The target is the ribonuclease P protein component from Streptomyces bikiniensis.

Target sequence: MLPTENRLRRREDFATAVRRGRRAGRPLLVVHLRSGATDPHAPGESAPPTRAGFVVSKAVGGAVVRNQVKRRLRHLVCDRLSALPPGSLVVVRALPGAGDADHAQLARDLDAALQRLLGGGTR

Starting minibinder sequence: PSDEELLQELKDILEKSAESGNPLTPEQVVELLFEYISQLSPEYQEEIKELFQKYAGVDVEFIN

Folding the sequences together gives this model.
């Protein structure tokens, strides 16, 4: 019996960067991107829409600050969903500095993270 | 599974983590979001946000 088989069965849970998708960390946020691998069999069926979520922990600030960050990230991510590959799943995680950032700073970090993930993929 | 079954699965996972004293890591929160963000209809998003806040202590939001 090889312990390696148990480790391989756990690769999906713990080998995050290769199988689950990719991430890009910036000073104000981390973007997690997972490409949807869909295999439509029916003619005329299209890829599912890109979906997004975001996470704001208490490290970002108090309730008022966290609500500001959520509102800003919602707007920024909504504006960029159409630029993502169809069927993508995206989660944006706010880091503590996001609570003190303005809209332009968050936008620059989001764009830099997305460019890294989309431009750094398979070419 | 149905949306209600998926929601119950998520609730069971979050409750078990909170009761066991093994809080979810940021990676585990992201994994749960990936799993459920594509499967649940938008009408359940508020319940999901409440579950994450109650049992994991994080604010979660959905788009679409």
């Amino acid at each position: 019996m090889l312990p390696t088989e148990n480790r391989l069965r756990r690769r999906e849970d713990f080998a995050t960067a290769v199988r689950r998708g990719r991430r890009a960390g910036r000073p104000l946020l981390v973007v997690h991107l997972r490409s949807g691998a869909t295999d439509p069999h029916a003619p005329g069926e299209s890829a599912p829409p890109t979906r997004a979520g975001f996470v704001v922990s208490k490290a970002v600030g108090g309730a008022v600050v966290r609500n500001q960050v959520k509102r800003r990230l919602r707007h920024l991510v909504c504006d960029r969903l159409s630029a993502l590959p169809p069927g993508s799943l995206v989660v944006v995680r706010a880091l503590p500095g996001a609570g003190d950032a303005d809209h332009a700073q968050l936008a620059r970090d989001l764009d830099a993270a997305l460019q890294r993930l989309l431009g750094g993929g398979t070419r | 599974p149905s949306d209600e079954e998926l929601l119950q699965e998520l609730k069971d996972i979050l409750e078990k983590s909170a009761e066991s004293g093994n809080p979810l890591t940021p990676e585990q929160v992201v994994e749960l979001l990936f799993e459920y963000i594509s499967q649940l209809s938008p009408e359940y998003q508020e319940e999901i946000k409440e579950l994450f806040q109650k049992y994991a202590g994080v604010d979660v939001e959905f788009i679409n």

All structures and all changes in binding described here are computational predictions, and none has been checked by measurement.

## Round 1: Position 35

Mutating the binder from E to Y at position 35 likely leaves complex formation unaffected. Neither side chain at this site in the second helix holds a steady contact with the target, which may be why the swap matters little. The starting design remains the current lead.

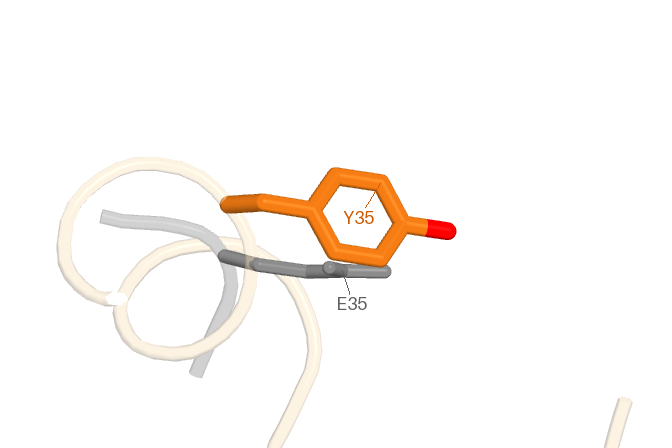
E to Y at position 35, with the old side chain gray and the new one orange; target residues, blue in close-ups, are here too distant to draw. Dashes in these pictures mark polar contacts in a single prediction; a bond that most other predictions lack is treated as absent in the text.

## Round 2: Position 59

There is reason to expect that D to Q at position 59 makes binding much weaker. D59, in the binder's strand, pairs its backbone with target V56 and forms salt bridges with target R66 and K70. Glutamine keeps the pairing and hydrogen bonds to R66, but its neutral amide cannot form either bridge. The lost charge is the probable cost, and the mutation is dropped.

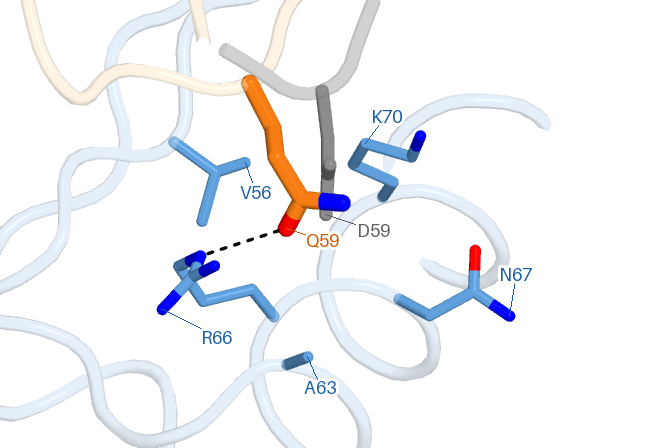
D to Q at position 59, with target V56, A63, R66, N67 and K70.

## Round 3: Position 34

Carrying F to M at position 34, the binder is predicted to bind better than the current lead. F34, in the second helix, rests against target strand residues H32, L33, R34, L89, V90 and V91. Methionine keeps all but V90, while binder E27 gains a salt bridge with target R93. A flexible hydrophobic chain may let the helix settle better than a rigid ring does. M34 is carried forward.

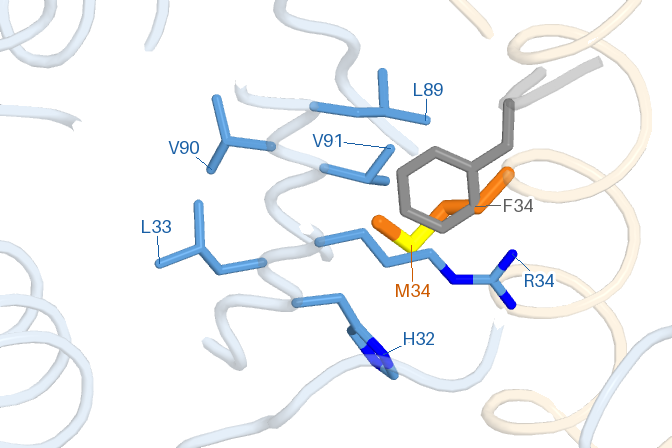
F to M at position 34, with target H32, L33, R34, L89, V90 and V91.

## Round 4: Positions 35 and 61

Predicted binding after E to Y at position 35 and E to D at position 61 is tentatively a little improved. In the current lead, E35 forms a salt bridge with target R34; tyrosine instead leans on target F14. In the strand, the shorter D61 preserves the backbone pairing and packing with target F54 and the salt bridge with target R74. Y35 alone made no clear difference in an earlier design, but neither mutation is isolated in this one. Both are kept.

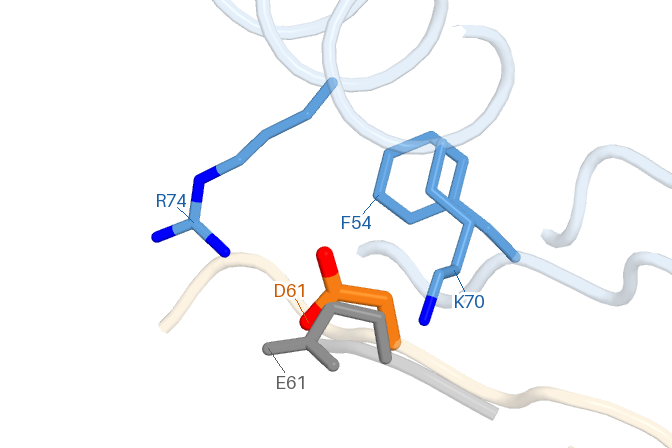
E to D at position 61, with target F54, K70 and R74.

## Round 5: Positions 1, 59 and 63

Combining P to Y at position 1, D to W at position 59 and I to Y at position 63 likely disfavors complex formation strongly. Y1 gains a contact with target R10, but W59 gives up the salt bridges with target R66 and K70. Y63 reaches target L81 while losing isoleucine's contacts with F54, R74 and V77. Either aromatic substitution in the strand could explain the decline, and all three mutations are discarded.

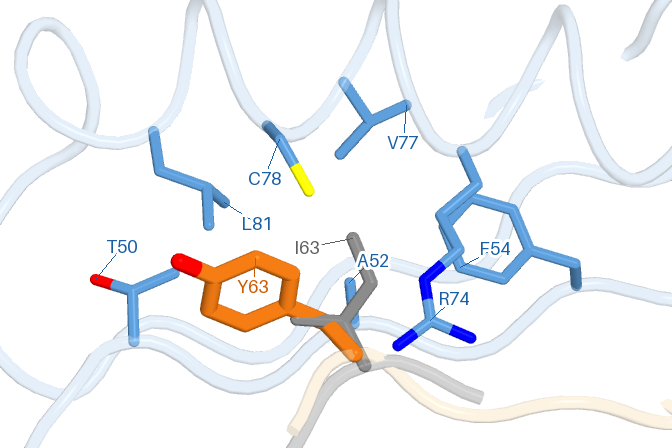
I to Y at position 63, with target residues including A52, F54, R74, V77, C78 and L81.

## Round 6: Position 40

L to Y at position 40 is expected to weaken binding. This loop residue hydrogen bonds to target R51 through its backbone with either side chain. Elsewhere, binder I37 stops packing against R51, and binder K49 approaches the like charge of target R74. These shifts may contribute, but the local contacts offer no explanation. L40 stays.

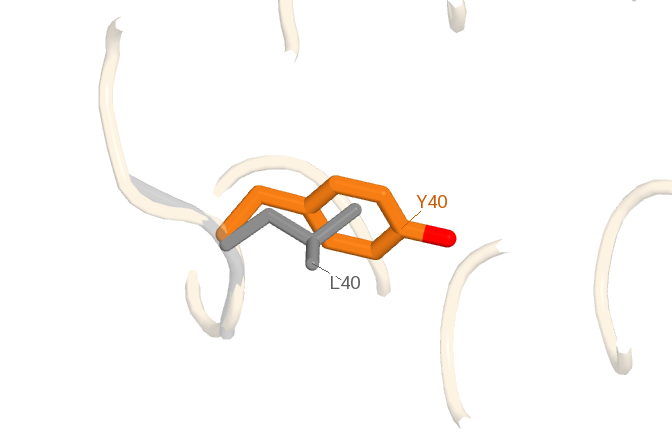
L to Y at position 40, with no target residue near enough to draw.

## Round 7: Position 35

With Y to I at position 35, the binder is predicted to bind far worse than the current lead. Y35 lies against target F14, whereas the isoleucine variant cannot be placed reliably on the target, so its contacts are unknown. Losing F14 seems an insufficient reason, since glutamate was tolerated without that contact. Isoleucine branches close to the backbone and may suit this helix poorly. Y35 is retained.

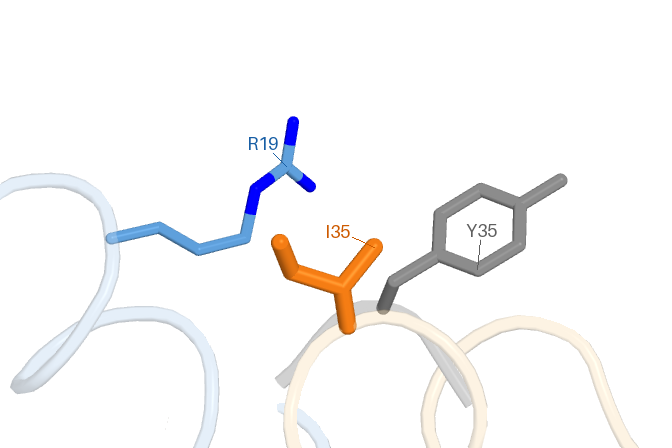
Y to I at position 35, with the old binder laid onto the new pose and target R19 drawn.

## Round 8: Positions 35 and 38

Computed binding after Y to R at position 35 and S to E at position 38 appears unchanged. R35 loses tyrosine's contact with target F14. S38 only grazes the target, whereas E38 touches F14, forms a salt bridge with target R34 and makes a backbone hydrogen bond to target R51. Binder E27 and D59 each lose a salt bridge, so gains and losses may cancel. Neither mutation is adopted.

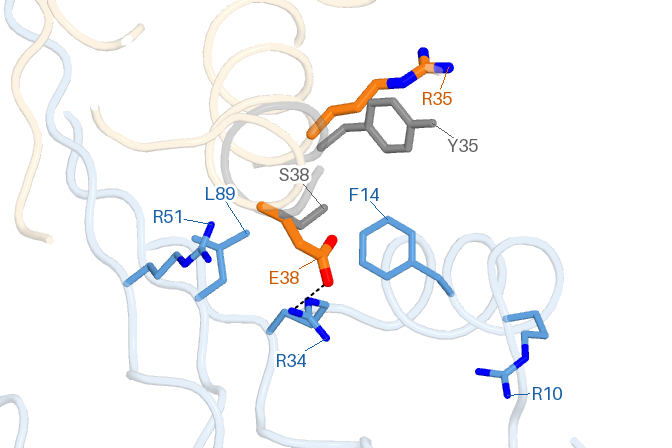
S to E at position 38 and Y to R at position 35, with target R10, F14, R34, R51 and L89.

## Round 9: Positions 37 and 59

Together, I to D at position 37 and D to N at position 59 likely make complex formation far less favorable. I37 sits against target R51 and L89, but the variant adopts a different pose, in which D37 makes a backbone hydrogen bond to target K70. N59 has no lasting target contact, losing both the strand pairing and the salt bridges. Removing a hydrophobic contact and a charged anchor at once may undo the original arrangement. The current lead stands.

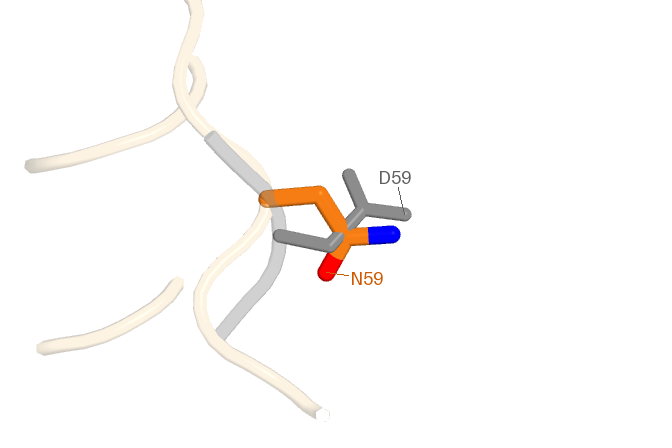
D to N at position 59, with the old binder laid onto the new pose and no target residue near enough to draw.

## Round 10: Position 64

There is reason to expect that N to Q at position 64 makes binding neither stronger nor weaker. The binder's last residue brushes target T50 as asparagine, and target P49, R51 and R74 as glutamine. Both amides remain peripheral, which fits the lack of effect. N64 stays.

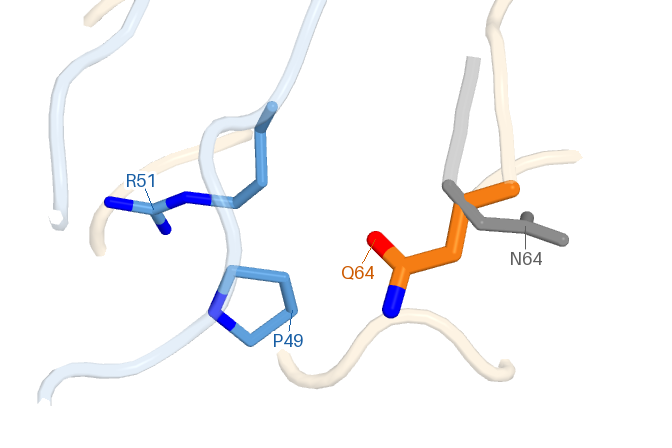
N to Q at position 64, with target P49 and R51.

## Round 11: Position 59

Carrying D to Q at position 59, now alongside M34, Y35 and D61, the binder is modelled as binding worse than the current lead. The backbone pairing with target V56 again survives, and the salt bridges with target R66 and K70 again vanish. The same loss in two backgrounds strengthens the inference that negative charge matters here. D59 is retained.

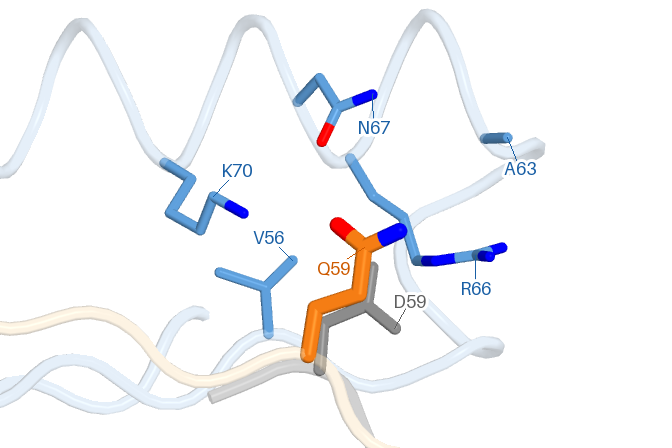
D to Q at position 59, with target V56, A63, R66, N67 and K70.

## Round 12: Positions 29, 38 and 39

After V to T at position 29, S to Q at position 38 and Q to R at position 39, predicted binding is tentatively unchanged. T29 loses valine's contact with target V55. Q38 reaches further than serine, hydrogen bonding to target R34 and resting on target L89. Position 39, previously without a steady contact, now brings a positive charge near R34. These effects may offset one another, and the set is left behind.

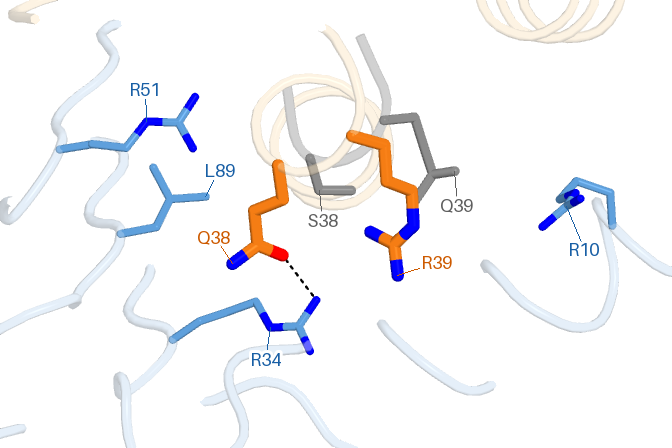
S to Q at position 38 and Q to R at position 39, with target R10, R34, R51 and L89.

## Round 13: Positions 1, 35 and 61

Introducing P to Y at position 1, Y to F at position 35 and D to Y at position 61 likely disfavors complex formation slightly. Y1 picks up target R10, and F35 extends beyond target F14 to R10, D13 and A17. Y61 keeps its pairing with target F54 and adds contacts with V56 and K70, but loses the salt bridge with target R74. The extra packing perhaps fails to repay that loss, though no mutation is isolated. None is kept.

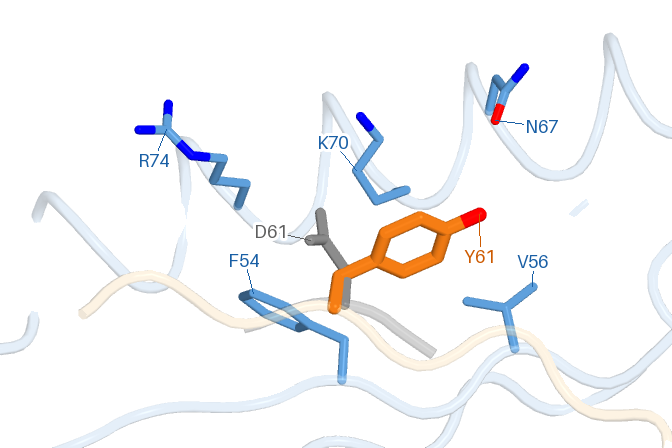
D to Y at position 61, with target F54, V56, N67, K70 and R74.

## Round 14: Positions 8, 38 and 63

Q to E at position 8, S to E at position 38 and I to L at position 63 are together expected to strengthen binding. Position 8, in the first helix, has no steady target contact before or after. E38 replaces serine's glancing contacts with a salt bridge to target R34 and packing against target L89. L63 keeps all of isoleucine's partners and adds target L81. Both changes plausibly help, as might added negative charge near a basic target, but the credit cannot be divided. All three enter the current lead.

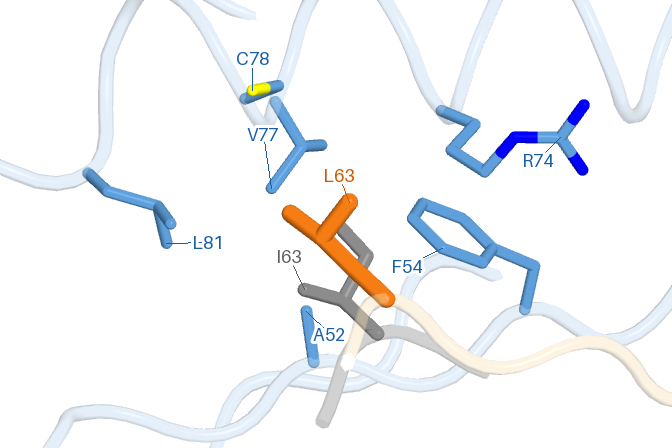
I to L at position 63, with target A52, F54, R74, V77, C78 and L81.

## Round 15: Positions 29, 37 and 39

With V to L at position 29, I to M at position 37 and Q to R at position 39, the binder is predicted to bind like the current lead. Neither V29 nor L29 engages the target steadily. M37 keeps isoleucine's contacts and adds target A52 and G53. Q39 only skims target R10, while R39 sits near the like charges of target R20 and R34, possibly cancelling any packing gain. The mutations are not taken up.

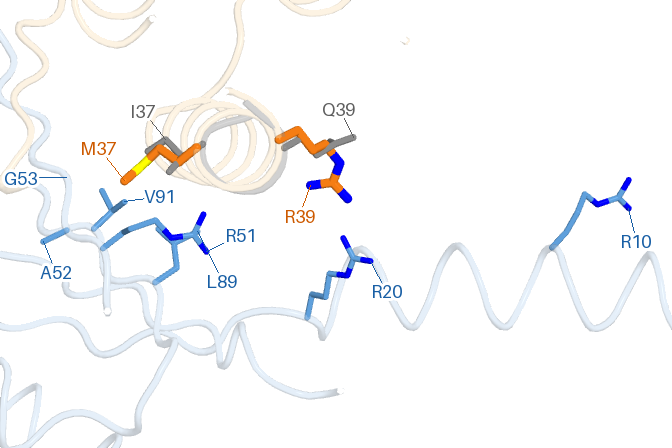
I to M at position 37 and Q to R at position 39, with target R10, R20, R51, A52, G53, L89 and V91.

## The resulting design

The best design comes from round 14 and is predicted to bind far better than the start. It carries E8, M34, Y35, E38, D61 and L63, and its interface is modelled with confidence.

Final sequence: PSDEELLEELKDILEKSAESGNPLTPEQVVELLMYYIEQLSPEYQEEIKELFQKYAGVDVDFLN

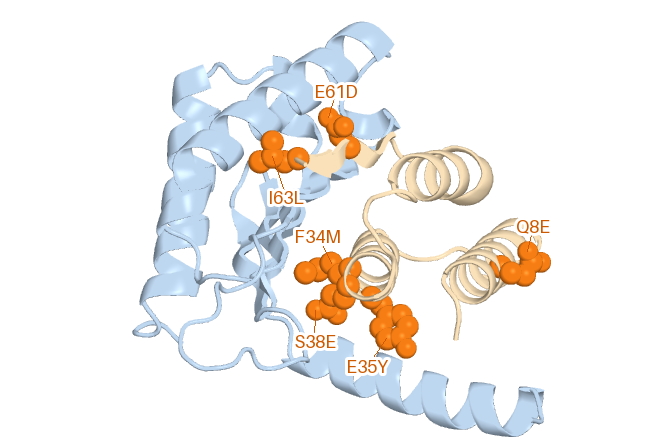
The final complex, with the target pale blue, the binder pale orange and the side chains that differ from the start as orange spheres.

The predictions favor a binder whose strand pairs with the backbone of target V56, F54 and A52 through positions 59, 61 and 63. Position 59 is best served by aspartate facing target R66 and K70, position 61 by an acid facing R74, and position 63 by an aliphatic side chain such as leucine among F54, V77, C78 and L81.

On the binder's second helix, they favor hydrophobic V30, M34 and I37 over the target's sheet, with methionine preferred to phenylalanine at position 34. In the best design, acidic E27 and E38 flank these and meet target R23, R93 and R34, while Y35 covers target F14.

The predictions argue against removing the charge at position 59, and against isoleucine at 35 or tyrosine at 40. Less certainly, since these were tried only in combinations, they discourage large aromatics in the strand and aspartate at 37, and show no benefit from arginine at 39, beside the target's own positive charges.